# Reading a minibinder's interface with the colicin-D immunity protein

The surface to be covered on the colicin-D immunity protein is mostly helical: a hydrophobic patch of phenylalanine and isoleucine, bordered by charged side chains and tyrosine-bearing loops. A 90-residue minibinder lays its second and third helices across it.

Target sequence: MSKIKLIELGKDFLNKKITADDFVSNIVLARRELYGVEEPNKDINHCGGELFIIADCYNPEPDRESYELDEAGLRNEVRATLEKFKLL

Starting binder: SEAERKLGDAVERDLEELEAAVVETGSKKVLKKVHYEASKEFKSYAERVIEEVKARYPGDPELVDAVEDAAGKNVEVLLNAYLDLLEKLN

The two are predicted to dock like this:
């Protein structure tokens, strides 16, 4: 498995191919499978790391803390991150 | 380089904070928040370090690339430590 998988999950979420819950679950699973895997492309590596942090902050419930994201916030952050690394 | 050492030292302090959160609280919620804050602060610090290198060594793009690479590797170190600690709390 390549760290490009993390980027593909972000794109699938933005394209509504997967739900927010599915995006977060699959990001976590993919990151655990990628533990210790080297990624030579710096943009893919950094973007994938930021997508994990964004996904980890997702909380759909009303008890959401100030640093946590609802679905709209999650979508905005995923889009902004992919655009920042020119991967969208 | 000195810049690479600064980034490594910053991540070492962040790793200590993650470990302390687990030891002191045993809480996934606290660990998650500490990791979020540490990652955000490290990103901001790394950006400042990289800008200082660009300003001080404008003719040395290989040095800038090395420092950027070190920043990315240190983000990976922090993230892997976070994942390890999450597993311990399961």
């Amino acid at each position: 498995m390549s760290k490009i998988k993390l980027i593909e999950l972000g794109k699938d979420f933005l394209n509504k191919k997967i739900t927010a819950d599915d995006f977060v679950s699959n990001i976590v699973l993919a990151r655990r499978e990628l533990y210790g895997v080297e990624e030579p492309n710096k943009d893919i590596n950094h973007c994938g790391g930021e997508l994990f942090i964004i996904a980890d902050c997702y909380n759909p419930e009303p008890d959401r803390e100030s640093y946590e994201l609802d679905e709209a916030g999650l979508r905005n952050e995923v889009r902004a991150t992919l655009e920042k690394f020119k991967l969208l | 380089s000195e810049a690479e050492r600064k980034l490594g030292d910053a991540v070492e302090r962040d790793l200590e904070e993650l470990e302390a959160a687990v030891v002191e609280t045993g809480s996934k919620k606290v660990l998650k928040k500490v990791h979020y804050e540490a990652s955000k602060e490290f990103k901001s610090y790394a950006e400042r370090v990289i800008e200082e290198v660009k300003a001080r060594y404008p003719g040395d793009p290989e040095l800038v690339d090395a420092v950027e690479d070190a920043a990315g590797k240190n983000v990976e170190v922090l993230l892997n430590a976070y994942l390890d600690l999450l597993e311990k709390l399961n």

All structures and effects here come from computation, with none measured by experiment. Each candidate edits the binder, beginning from the best design so far.

## Arginine in place of Leu79

Q: Does this edit weaken predicted binding?

A: Yes, greatly. Leucine rests against the target's Arg31 and Phe52. Arginine lies along Gly49, Phe52 and Ile53 and hydrogen-bonds to the Gly49 backbone, but a long, charged side chain probably suits this hydrophobic patch poorly.

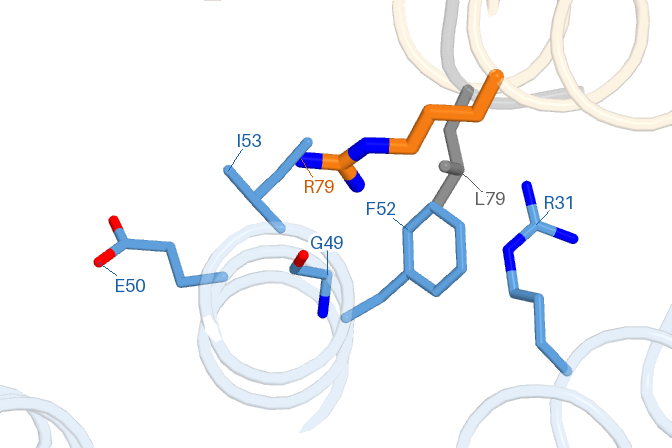
Arginine (orange) in place of Leu79 (gray), with target residues including Arg31, Gly49 and Phe52 in blue. Each close-up shows one of several predicted models, with close polar atoms joined by dashes; the text follows the consensus of the predictions, so the two can differ.

## Tyrosine in place of Leu79

Q: What's the likely effect of tyrosine here?

A: Likely a large loss in binding. The candidate has no reliable pose, so we can only suspect that the ring is too bulky for leucine's place.

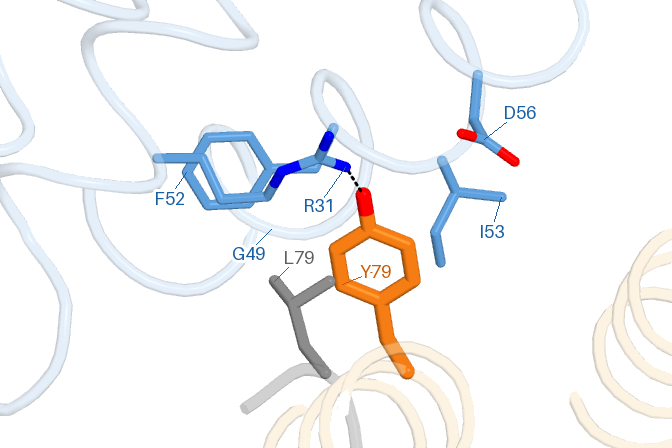
Tyrosine in place of Leu79, near target Arg31, Phe52 and Ile53.

## Isoleucine in place of Leu79

Q: Does the isoleucine candidate bind less well than the best design so far?

A: No, it is predicted to bind better, and we keep it. Isoleucine retains target Arg31 and Phe52 and adds Gly49 and Ile53. Branching nearer the backbone seems to fit the same hydrophobic bulk more snugly.

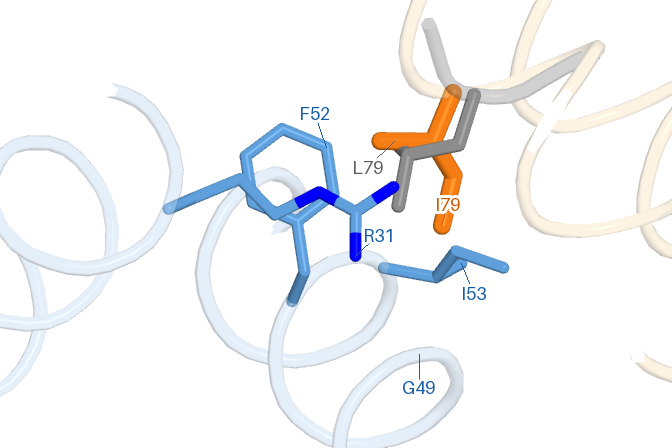
Isoleucine in place of Leu79, with target Arg31, Gly49, Phe52 and Ile53.

## Methionine in place of Tyr36

Q: Would this second-helix edit make the binder better?

A: Probably not; it looks worse. Both residues touch target Cys57 and Tyr67, but the binder's Lys32 loses its contact with Tyr67. A flat ring may organize this corner better than a flexible chain.

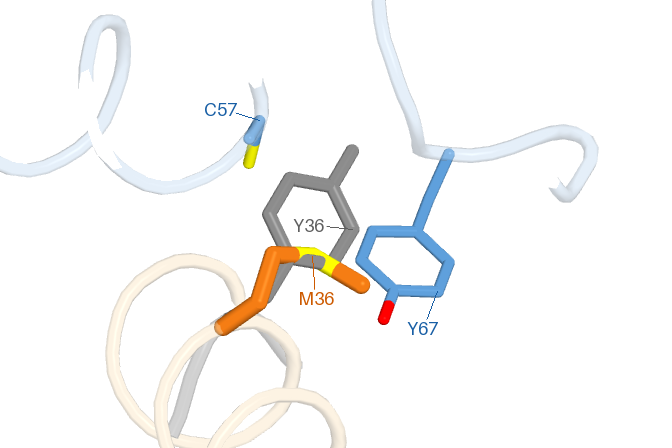
Methionine in place of Tyr36, beside target Cys57 and Tyr67.

## Tyrosine in place of Lys29, isoleucine in place of Tyr36

Q: Does this pair weaken modelled binding?

A: Yes, severely. Tyr29 hydrogen-bonds to target Glu65, which lysine only grazes, and Ile36 still meets target Cys57 and Tyr67. However, the binder's Lys32 loses target Tyr67 and Glu68. This candidate alone cannot apportion the blame.

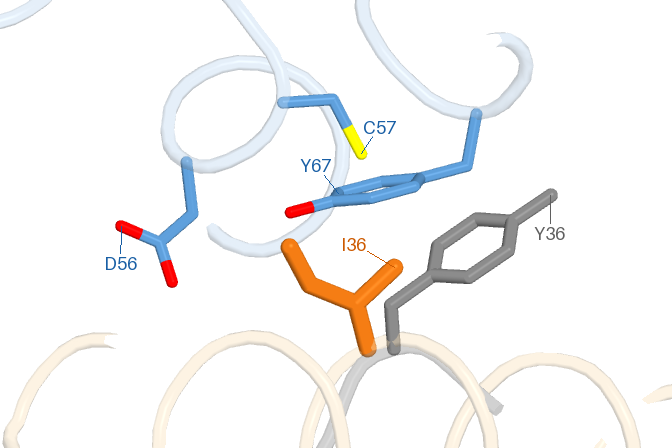
Isoleucine in place of Tyr36, with target Asp56, Cys57 and Tyr67.

## Arginine in place of Lys33

Q: What's the likely effect of exchanging these positive residues?

A: Likely no real change, so lysine stays. Either forms a salt bridge with target Glu65 and leans on Tyr67, suggesting that both supply the charge and reach this loop needs.

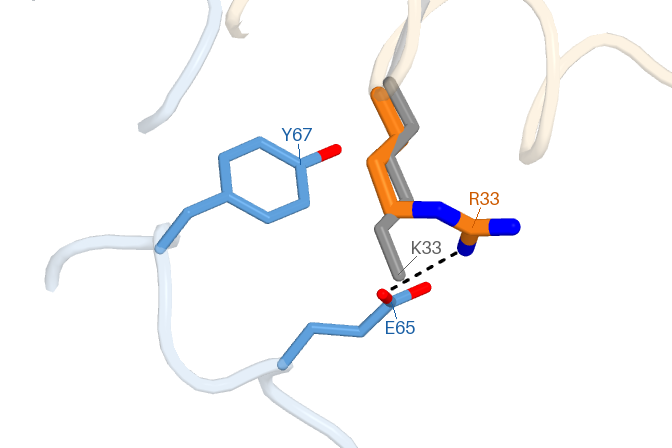
Arginine in place of Lys33, beside target Glu65 and Tyr67.

## Aspartate in place of Leu83

Q: Does this third-helix candidate bind less well?

A: Yes, the prediction is weaker binding. Aspartate gains a salt bridge to target Arg32 but gives up leucine's contact with Phe52, and the binder's Glu68 loses its bridge to target Lys42. The new charge pair apparently cannot repay those losses.

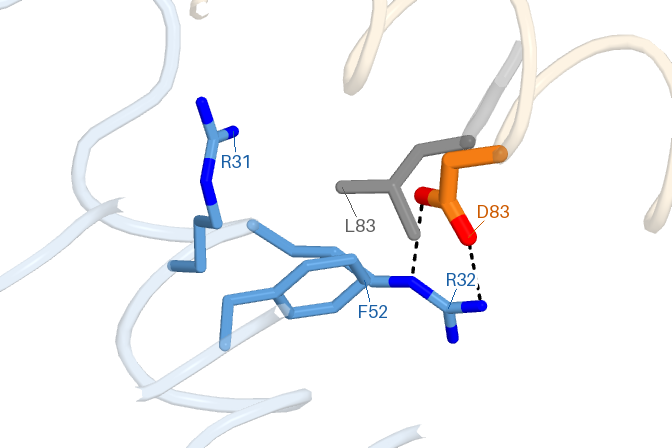
Aspartate in place of Leu83, with target Arg31, Arg32 and Phe52.

## Isoleucine in place of Tyr36

Q: Would this edit on its own make the binder better?

A: Probably not; it looks far worse, even with Lys29 untouched. Contacts with target Cys57 and Tyr67 persist, yet the binder's Lys32 again loses target Tyr67 and Glu68. The tyrosine ring may help position that neighbor.

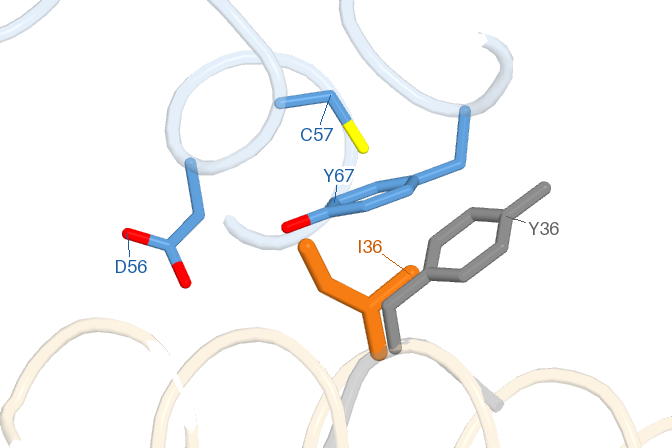
Isoleucine in place of Tyr36, near target Asp56, Cys57 and Tyr67.

## Phenylalanine in place of Leu83, aspartate in place of Glu87

Q: Do these edits weaken binding?

A: No, they are predicted to strengthen it, and both carry forward. Phe83 keeps target Phe52 and adds Arg31 and Arg32, while Asp87 preserves the salt bridge to Arg32. The binder's Ile79 slips off target Gly49 and Ile53. The ring's broader packing may explain the gain, but neither edit is tested alone.

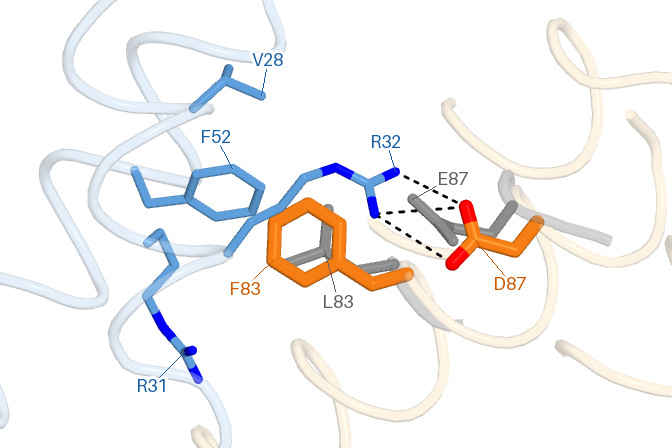
Phenylalanine in place of Leu83 and aspartate in place of Glu87, with target Arg31, Arg32 and Phe52.

## Alanine in place of Glu16

Q: What's the likely effect of this first-helix edit?

A: Likely no real change. Neither side chain makes lasting contact with the target, and glutamate stays.

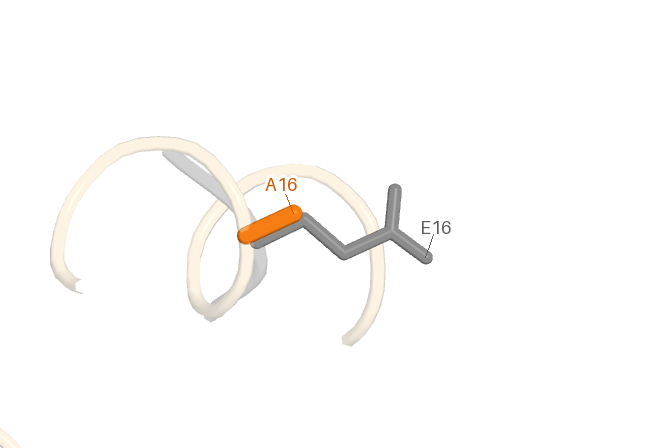
Alanine in place of Glu16, with no target residue near enough to draw.

## Arginine in place of Lys43

Q: Does this candidate bind less well than the best design so far?

A: Yes, its computed binding is weaker. Arginine keeps the salt bridge to target Glu50 and avoids lysine's closeness to the like-charged target Lys84. The contacts do not explain the loss.

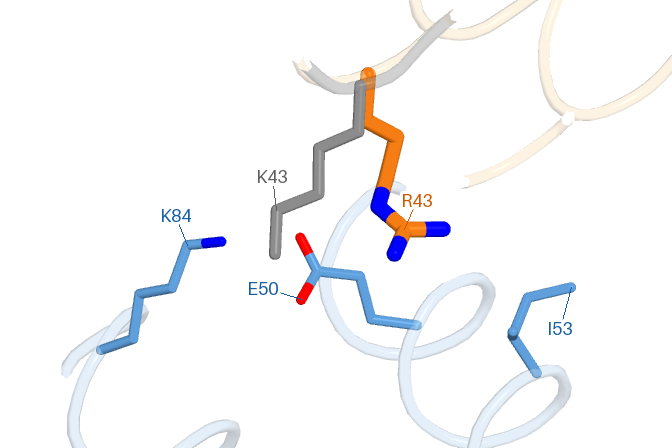
Arginine in place of Lys43, with target Glu50, Ile53 and Lys84.

## Arginine in place of Tyr36

Q: Would a positive charge here improve the binder?

A: Probably not; it looks worse. Arginine leaves target Cys57, keeps Tyr67, hydrogen-bonds to the Asp56 backbone and pairs with Glu68. The binder's Lys32 loses those same partners, Asp56, Tyr67 and Glu68, so arginine seems to displace its neighbor.

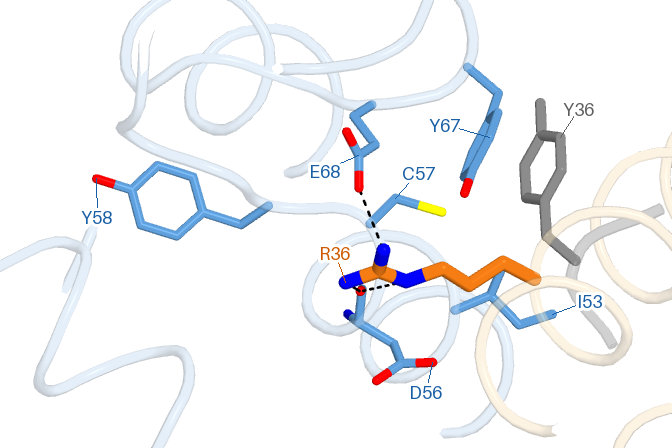
Arginine in place of Tyr36, among target Asp56, Cys57, Tyr67 and Glu68.

## Asparagine in place of Lys33, tryptophan in place of Ile79

Q: Does this pair weaken predicted binding?

A: Yes, sharply, and no trustworthy pose emerges. Asparagine cannot reproduce the salt bridge to target Glu65, and tryptophan may overfill the space by target Phe52. Either could be responsible.

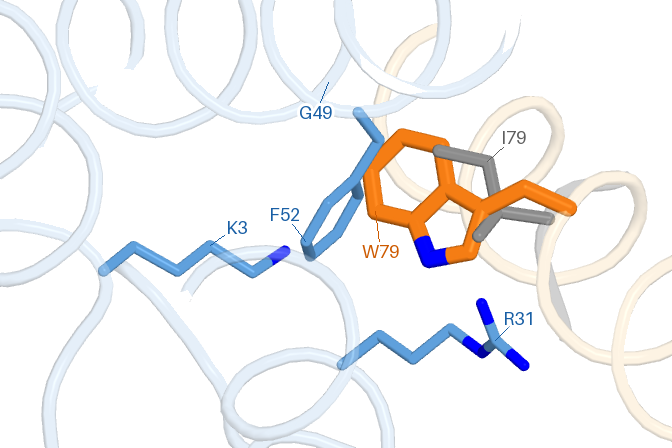
Tryptophan in place of Ile79, near target Arg31, Gly49 and Phe52.

## Tyrosine in place of Glu76, arginine in place of Ile79

Q: What's the likely effect of these together?

A: Likely a large loss in binding, with the binder's placement uncertain. Tyrosine removes the charge that pairs with target Lys3 and Arg31, and arginine at 79 has already fared badly alone. Tyrosine's share remains unknown.

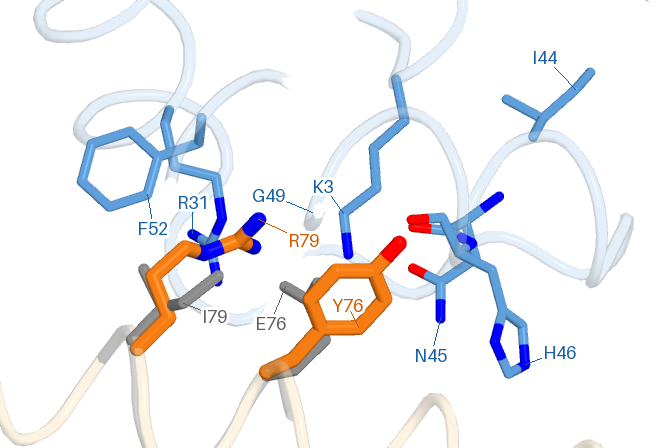
Tyrosine in place of Glu76 and arginine in place of Ile79, laid onto the earlier pose beside target Lys3, Arg31 and Phe52.

## Histidine in place of Gly72

Q: Does the histidine candidate bind less well?

A: Yes, by prediction. Glycine only brushes target Asn45 and His46, whereas histidine presses against His46 and hydrogen-bonds to it. The backbone of the binder's Glu68 loses its own bond to His46, so the added bulk may disturb a close fit.

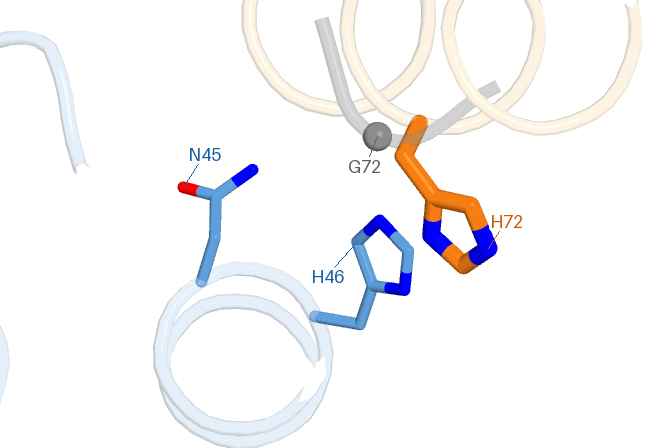
Histidine in place of Gly72, beside target Asn45 and His46.

## Valine in place of Tyr36, leucine in place of Glu76

Q: Would these hydrophobic residues make the binder better?

A: Probably not; it looks far worse. Val36 keeps target Tyr67 but loses Cys57, and Leu76 trades salt bridges with target Lys3 and Arg31 for contact with Asn45 and His46. The binder shifts, and its Lys33 parts from target Glu65. We cannot separate the edits' effects.

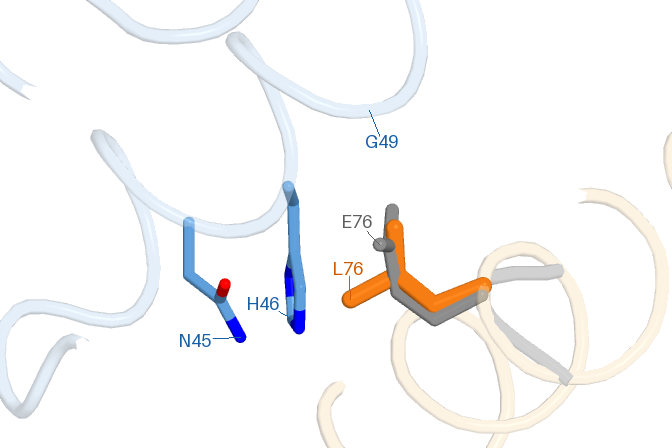
Leucine in place of Glu76, with the old binder laid onto the new pose near target Asn45, His46 and Gly49.

## Asparagine in place of Glu76

Q: Does removing this charge weaken binding?

A: No, modelled binding strengthens, and we keep the edit. Salt bridges to target Lys3 and Arg31 give way to hydrogen bonds with Arg31 and Asn45. A short amide, able to donate and accept, may fit better here. Elsewhere, the binder's Glu47 gains a bridge to target Lys84, while its Lys43 and Asp65 lose theirs.

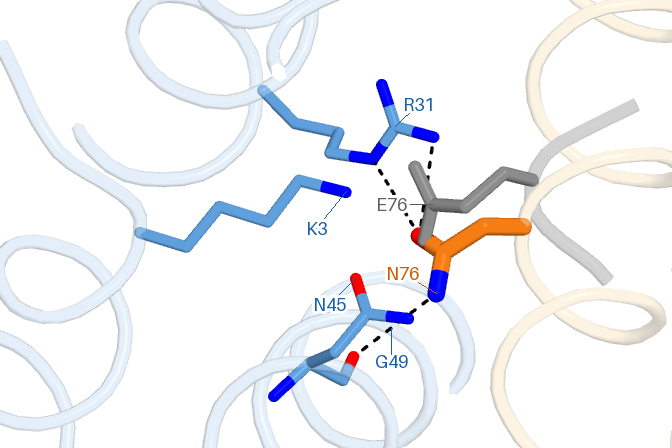
Asparagine in place of Glu76, with target Lys3, Arg31 and Asn45.

## Serine in place of Ala71, glutamate in place of Asn80

Q: What's the likely effect of this pair?

A: Likely no real change, so neither is kept. Position 71 hardly reaches target His46 either way. Glu80 stays against target Tyr35, replaces a hydrogen bond to Arg31 with a salt bridge and bonds to the Gly36 backbone. The binder's Asn76 loses its backbone bond to Arg31, perhaps offsetting those gains.

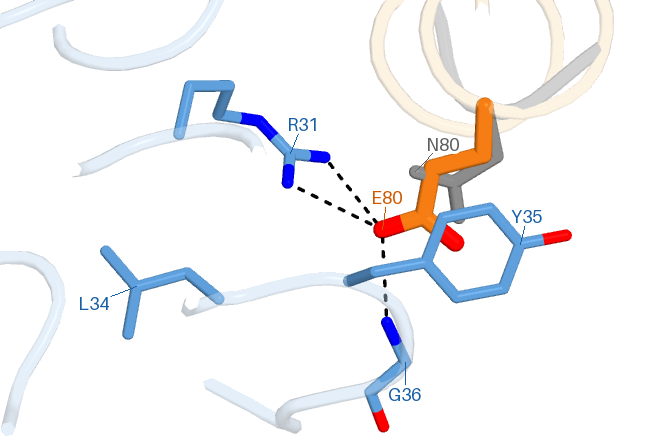
Glutamate in place of Asn80, with target Arg31, Tyr35 and Gly36.

## What the target wants

The best design overall carries asparagine in place of Glu76, isoleucine in place of Leu79, phenylalanine in place of Leu83 and aspartate in place of Glu87. Its interface is confidently modelled, and its predicted binding is far better than the start's.

Final binder: SEAERKLGDAVERDLEELEAAVVETGSKKVLKKVHYEASKEFKSYAERVIEEVKARYPGDPELVDAVEDAAGKNVNVLINAYFDLLDKLN

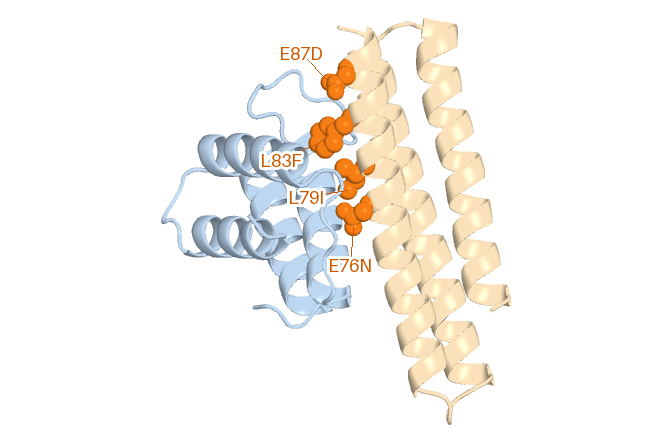
The final complex, with the target pale blue, the binder pale orange and side chains that differ from the start as orange spheres.

On the binder's third helix, the predictions favor hydrophobic cover around target Phe52: compact isoleucine at 79, the unedited Tyr82, and phenylalanine at 83 together with aspartate at 87 facing target Arg32. At 76 they favor a small amide that bonds to target Arg31 and Asn45.

On the second helix, they favor tyrosine at 36 against target Cys57 and Tyr67, Lys32 within reach of target Glu68, and lysine or arginine at 33 for target Glu65. They argue against arginine or large rings at 79, aspartate at 83, histidine at 72, arginine at 43, and giving up the ring at 36, even when the replacement makes new contacts.